# Fitting a minibinder to a biotin carboxyl carrier protein

A protein surface that sets greasy side chains beside charged ones poses a chemical problem: a partner must cover the former without stripping water from the latter and leaving them unpaired. The biotin carboxyl carrier protein of Leuconostoc mesenteroides acetyl-CoA carboxylase offered such a site, with methionines and isoleucines among glutamates.

Target sequence: MRDIMDQSNQARYIVSPTIGTFYSSSDPNSAPFVAVGQKVTKSTVVGIVEAMKMMTNILADGDGVIAEILVTNGEAIEYGQKLFRLG

Starting minibinder, 91 residues: QLPFPSKVKRLPDGLSEDELRDKAVDVLRELGADAKKSDLEESKRYPAAILHLDARVRLPDGFDYDFELQIAKKTKKKPARIMLAYMKVPN

The predicted pose of the binder on its target:
């Protein structure tokens, strides 16, 4: 059994750069920035966090494929909160 | 990145809206603000939070700060909490 390959020990996550409100798209009428299965690079925008009337792009900050979306549009999120898992 | 200072304070479950406002004032006072409930203004925000409050208050450094306080409800993963961010008001 290869339990030492546990995904939690090897998983890479995209995390929130600040406290705020998460948005999955640039506006309500737009498609989400990313979907499960989508290839990303370190500069790919995967979401927005808003606080203090500032919109901050959330970048993938690494190459990979979106394996899981851990956050919901409009969710209150904290600094360092896991938002996406990369595969 | 360090866009602004922020803080998270855990809250008990089941507080009334008035009690939540009391807790918001308490958090501001922990930072040294001479804050009152009348300093809090409810703002319209995306509906992830129970209350979204704004305040402009003075801190011990003598400057006014704008505060945003989001009171986030309990989820399966996280307790109820105040999430706060703040920035100095420009001269």
């Amino acid at each position: 059994m290869r339990d030492i390959m546990d995904q939690s020990n090897q998983a890479r996550y995209i995390v929130s750069p600040t406290i705020g409100t998460f948005y999955s798209s640039s506006d309500p009428n737009s498609a989400p920035f990313v979907a499960v299965g989508q290839k990303v690079t370190k500069s790919t925008v995967v979401g927005i966090v808003e606080a203090m009337k500032m919109m901050t792009n959330i970048l993938a900050d690494g190459d990979g494929v979106i394996a899981e979306i851990l956050v919901t549009n409009g969710e209150a999120i904290e600094y360092g909160q896991k938002l996406f898992r990369l595969g | 990145q360090l866009p602004f200072p922020s803080k998270v304070k855990r809250l008990p479950d089941g507080l009334s809206e008035d009690e939540l406002r009391d807790k918001a004032v308490d958090v501001l006072r922990e930072l040294g603000a001479d804050a009152k409930k009348s300093d809090l203004e409810e703002s319209k925000r995306y509906p992830a939070a129970i209350l979204h409050l704004d305040a402009r208050v003075r801190l011990p450094d003598g400057f006014d700060y704008d505060f945003e306080l989001q009171i986030a409800k309990k989820t399966k993963k996280k307790p109820a909490r105040i999430m706060l961010a703040y920035m100095k008001v420009p001269n």

Every structure and binding outcome here was predicted by computation, and none was measured.

## p.Met87Gln

The p.Met87Gln change was predicted to leave the binder no more or less sticky than the starting design. On the binder's fourth strand, Met87 had rested against target Met52, which the similarly long but polar glutamine only grazed. That nonpolar contact apparently contributed little.

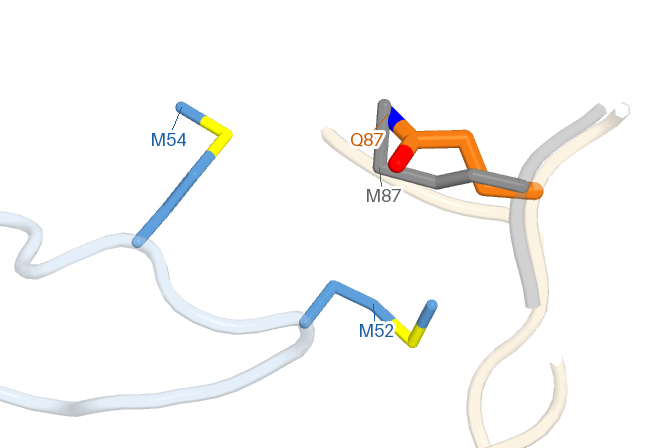
The p.Met87Gln change beside target Met52 and Met54, with the old side chain gray, the new one orange and target residues blue. In every panel, a dashed line is a polar contact in that particular model; a bond that most other predictions lack is treated as absent in the text.

## p.Asp66Asn

The p.Asp66Asn variant was expected to associate about as readily as the starting design, still the best so far. Both acid and amide, on the third strand, brushed target Met52, so the negative charge seemed dispensable.

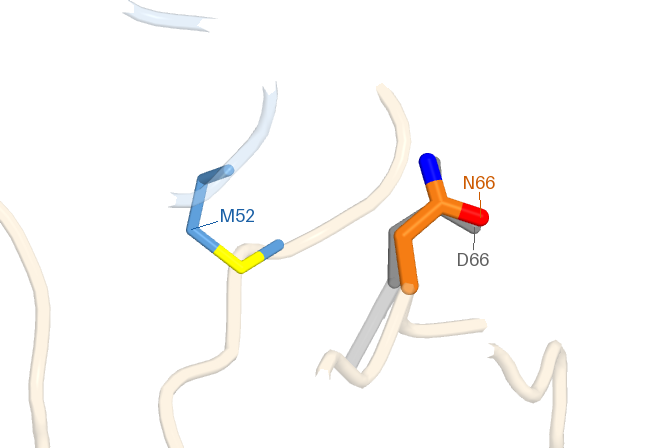
The p.Asp66Asn change near target Met52.

## p.Lys78Ser

For p.Lys78Ser, computed binding was essentially unaltered. The binder's loop lysine had formed a salt bridge with target Glu78 and had touched and hydrogen-bonded to target Gln81. Serine kept only a faint contact with the glutamate. Exposed polar pairs often gain little over contact with water, which may explain the tolerance.

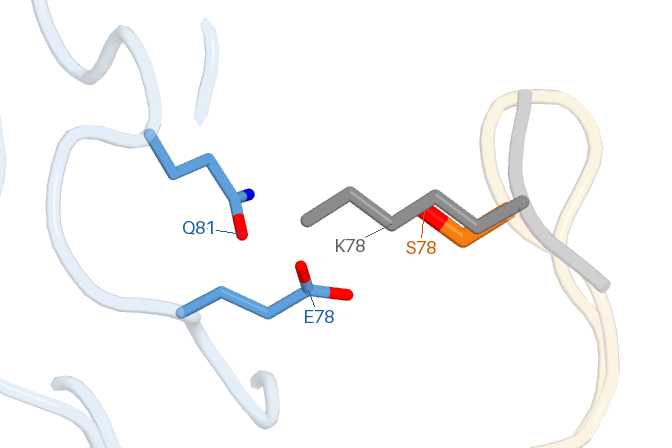
The p.Lys78Ser change with target Glu78 and Gln81.

## p.Ala48Tyr

With p.Ala48Tyr, predicted stickiness stayed about level. The loop alanine had skimmed target Gly74 and Glu75. The larger tyrosine lay against Gly74, while binder Lys78 stopped packing against target Gln81. There was room for a ring, but no evident reward.

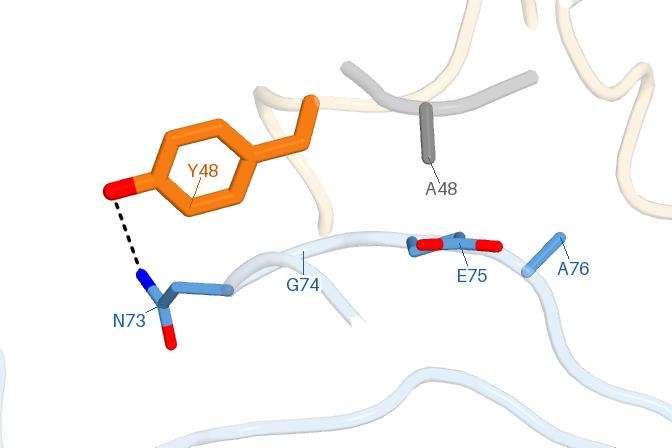
The p.Ala48Tyr change alongside target Asn73, Gly74, Glu75 and Ala76.

## p.Arg45Met

The p.Arg45Met variant was predicted to associate far less readily than the best design so far. The loop arginine had made a salt bridge with target Glu50, and with methionine no reliable pose emerged. Methionine offers length without charge or hydrogen-bond donors, so it probably left that glutamate without a needed partner.

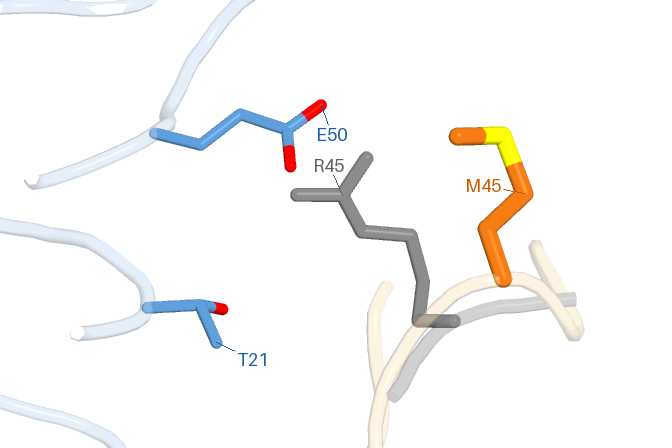
The p.Arg45Met variant laid onto the earlier pose, with target Thr21 and Glu50.

## p.Val8Pro

Computed for p.Val8Pro, binding was weaker. Valine on the first strand had leaned against target Glu78, whereas the proline variant could not be placed with confidence. Proline lacks a backbone amide hydrogen and may have distorted the strand.

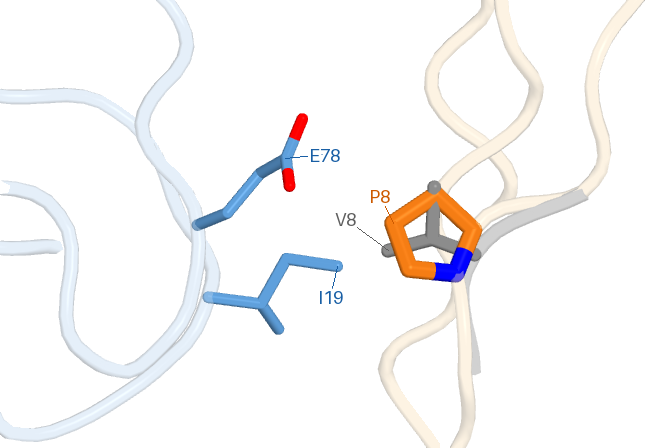
The p.Val8Pro variant superimposed on the earlier pose, near target Ile19 and Glu78.

## p.Met83His

The p.Met83His change made the binder stickier in the prediction, and it was carried forward into a new best design. On the fourth strand, methionine had nestled against target Ile19, Ala76, Ile77 and Glu78. Histidine kept these contacts and added a hydrogen bond to the Ile77 backbone. Its ring plausibly suited this patch by covering nonpolar surface while also satisfying a polar group. Elsewhere, binder Pro47 settled against target Gly74, and binder Lys78 lost its packing with target Gln81.

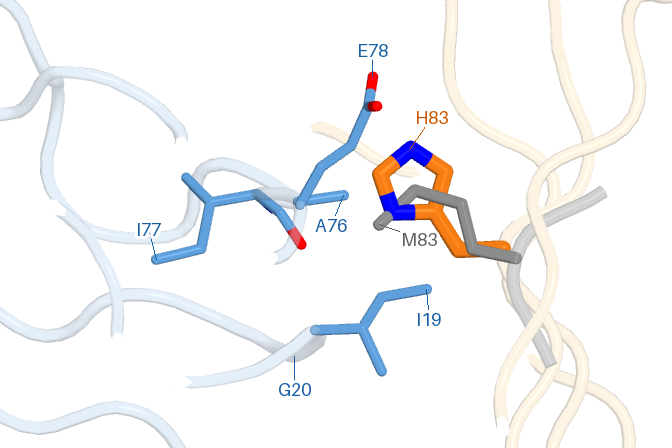
The p.Met83His change among target Ile19, Gly20, Ala76, Ile77 and Glu78.

## p.Lys23Ala

The p.Lys23Ala variant was expected to associate about as readily as the best design so far, which now carried His83. Neither residue at this position in the binder's first helix made lasting contact with the target. Binder Pro47 left target Gly74, without apparent cost.

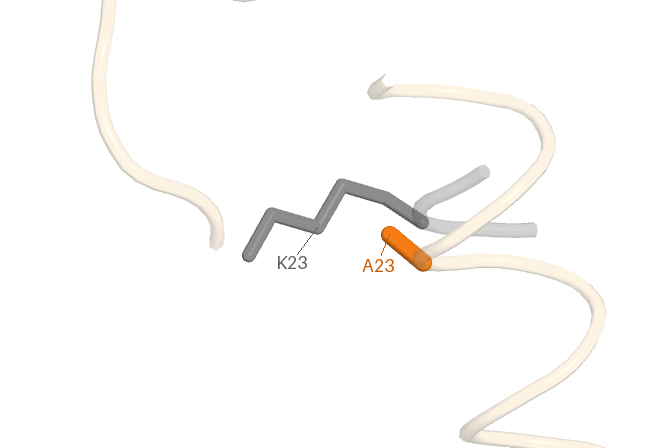
The p.Lys23Ala change, with no target residue close enough to draw.

## p.Glu68Ser

For p.Glu68Ser, the computation gave weaker binding. Glutamate on the third strand had lain along target Met52 and hydrogen-bonded to its backbone. Serine, probably too short for either role, scarcely reached it. Binder Tyr46, Pro47 and Gln70 gained contacts with target Pro28, Tyr23 and Ala76, respectively, while binder Phe4 left target Ile19. The rearrangement did not compensate.

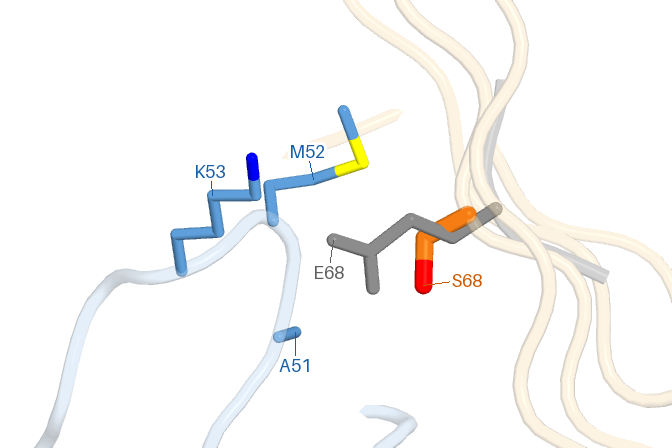
The p.Glu68Ser change with target Ala51, Met52 and Lys53.

## p.Glu68Ile

With p.Glu68Ile, predicted stickiness fell sharply, and no dependable pose was found. Isoleucine might seem a natural neighbor for target Met52, but its side chain cannot hydrogen-bond to that residue's backbone. Together with the serine result, this suggested that the position needed both reach and a hydrogen-bond acceptor.

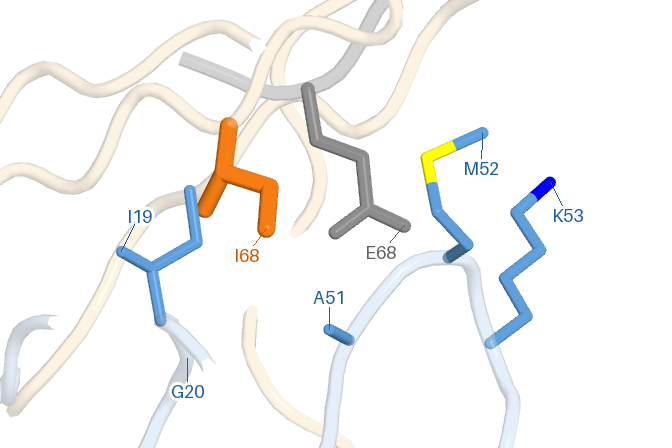
The p.Glu68Ile change near target Ile19, Gly20, Ala51, Met52 and Lys53.

## p.Val57Tyr

The p.Val57Tyr variant was predicted to associate more readily than the best design so far, and the tyrosine was retained alongside His83. Neither valine nor tyrosine at this second-strand position touched the target consistently, so the contacts did not explain the gain. An effect on the binder's own fold was possible.

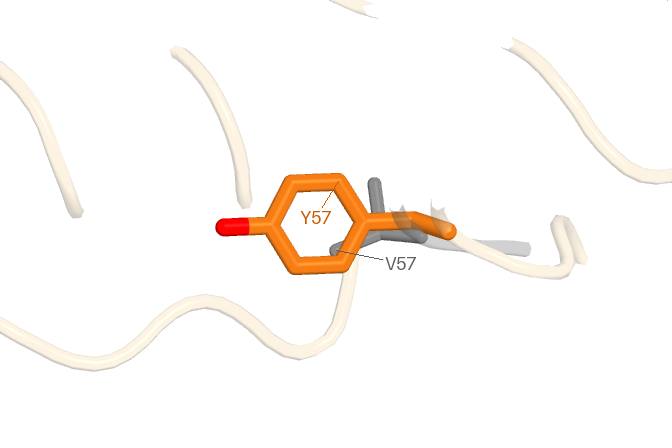
The p.Val57Tyr change, with no target residue within drawing range.

## p.Leu84Lys

Computed for p.Leu84Lys, binding was far weaker, with no trustworthy pose. Leucine on the fourth strand had only grazed target Ile19. Side chains alternate sides along a strand, and binder positions 83 and 85 faced the target, so Leu84 may have pointed into the binder's interior, where a charge would be costly.

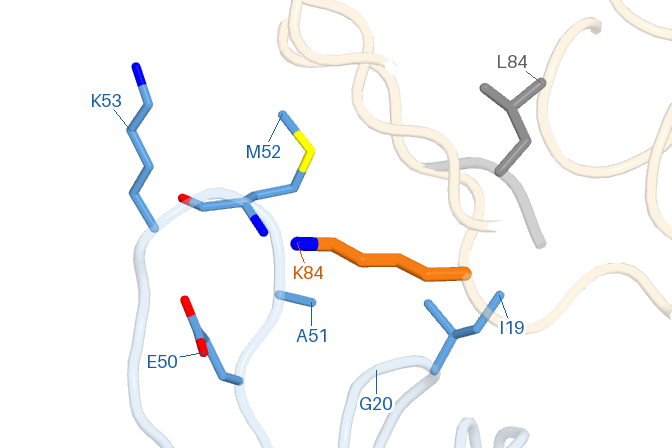
The p.Leu84Lys variant laid onto the earlier pose, with target Ile19, Gly20 and Glu50 through Lys53.

## p.Asp66Ser

The p.Asp66Ser change left the binder less sticky in the model. Serine brushed target Met52 just as aspartate had, while binder Lys78 lost its salt bridge with target Glu78. That loss was an unconvincing explanation, because removing the lysine had earlier been tolerated. Since asparagine had also been tolerated here, side-chain size or shape may have mattered more than charge.

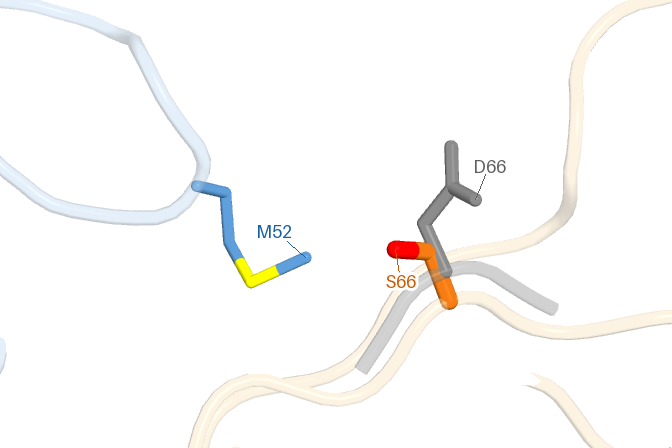
The p.Asp66Ser change beside target Met52.

## p.Pro3Ser

The p.Pro3Ser variant was expected to associate about as readily as the best design so far. The loop proline had lightly touched target Thr18 and Met54, and serine made no persistent contact. Binder Leu2 came against target Met54 while binder Met87 left target Met52, perhaps an even exchange.

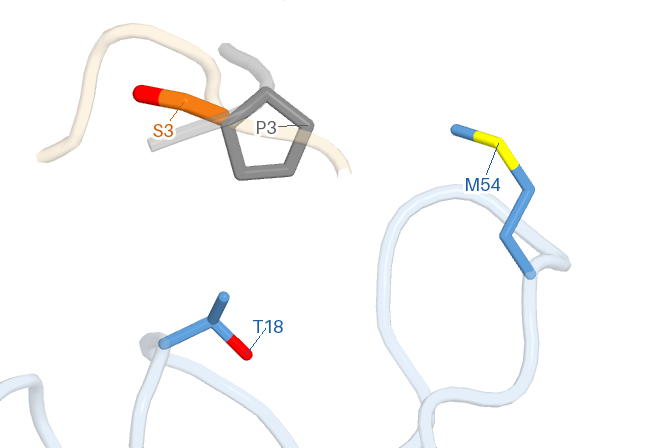
The p.Pro3Ser change with target Thr18 and Met54.

## p.Val8Ile

For p.Val8Ile, computed binding was weaker. Isoleucine preserved valine's contact with target Glu78 and also reached target Ile19, so the contacts alone did not account for the decline. The extra carbon may have crowded a space that valine already fitted.

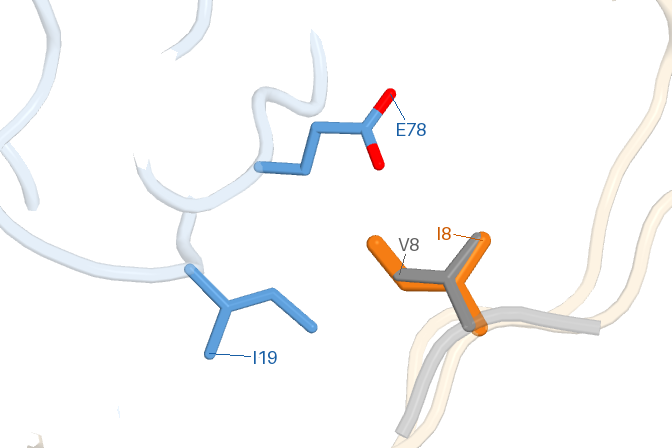
The p.Val8Ile change near target Ile19 and Glu78.

## p.Ala72Val

With p.Ala72Val, the binder was predicted to be stickier, and valine joined His83 and Tyr57 in the best design so far. Alanine on the third strand had hardly reached target Ala76. Valine sat against it, plausibly closing a small nonpolar gap.

Binder Ala48 also met target Ala76, and target Glu78 gained a hydrogen bond from binder His83 and a salt bridge with binder Arg81, a pairing also seen at the start. Binder Gln70 lost its hydrogen bond to target Thr21, and binder Met87 its contact with target Met52. The benefit may therefore have come partly from a wider resettling.

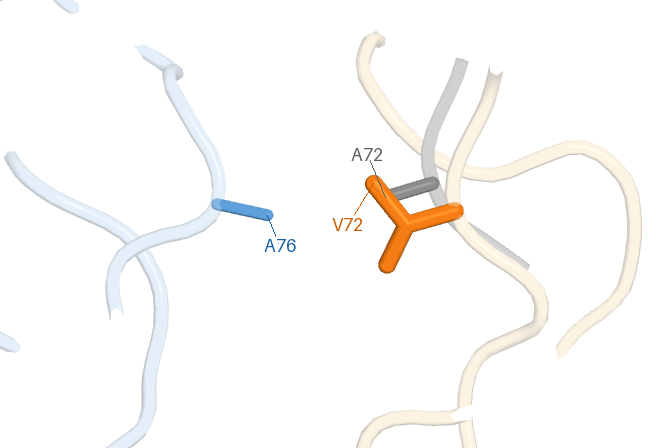
The p.Ala72Val change beside target Ala76.

## p.Val8His

The p.Val8His variant was predicted to associate far less readily than the best design so far. Where valine had rested against target Glu78, histidine yielded no credible pose. Proline, isoleucine and histidine had all fared worse, suggesting that this position favored a compact side chain suited to a strand.

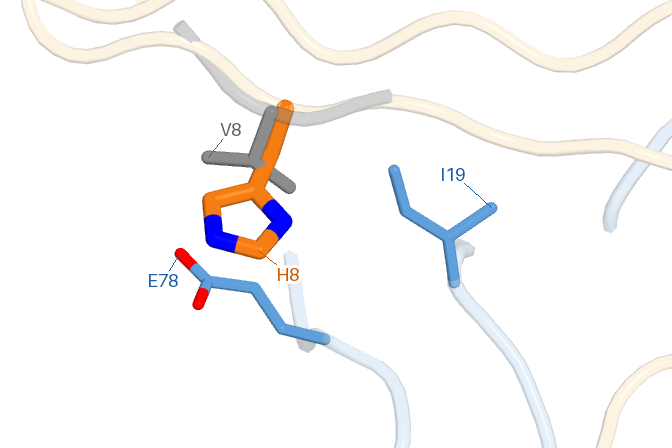
The p.Val8His variant superimposed on the earlier pose, with target Ile19 and Glu78.

## The best design overall

The best design was p.Val57Tyr/p.Ala72Val/p.Met83His. Its predicted binding was far stronger than that of the starting design, and its interface was modelled with confidence.

Final sequence: QLPFPSKVKRLPDGLSEDELRDKAVDVLRELGADAKKSDLEESKRYPAAILHLDARYRLPDGFDYDFELQIVKKTKKKPARIHLAYMKVPN

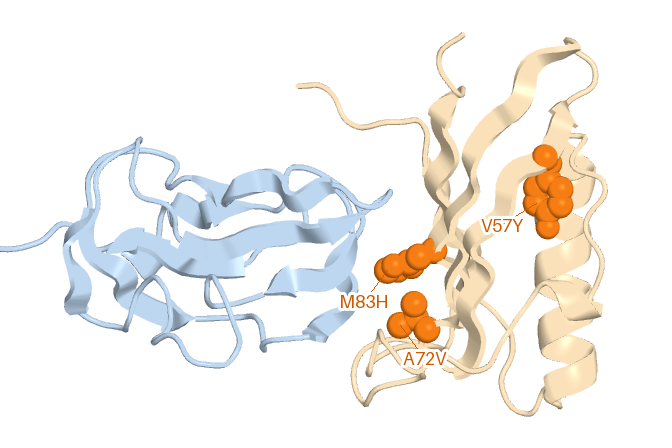
The final complex, with the target pale blue, the binder pale orange and the p.Val57Tyr/p.Ala72Val/p.Met83His side chains as orange spheres.

## What the predictions favored at this site

The predictions favored well-placed polar partners amid closely fitted nonpolar contacts. Target Glu50 called for a positive partner, binder Arg45, and the backbone of target Met52 for a long hydrogen-bond acceptor, binder Glu68. The patch formed by target Ile19, Ala76, Ile77 and Glu78 preferred binder His83, which could both pack and hydrogen-bond. Valine suited binder position 72, against target Ala76, and position 8, against target Glu78. Away from the interface, binder Tyr57 was favored for reasons that remained unclear.

In the final model, binder Phe4, Ala85 and Met87 covered target Met52 and Met54 between them, and binder Tyr46 hydrogen-bonded to target Glu50. Binder Asp54 and Arg81 formed salt bridges with target Lys53 and Glu78, respectively. Of these binder residues, only Met87 was varied, and it tolerated glutamine.

The predictions disfavored removing the charge of binder Arg45, making Glu68 short or nonpolar, shrinking Asp66 to serine, putting lysine in place of Leu84, and replacing Val8 with proline or anything as large as isoleucine or histidine.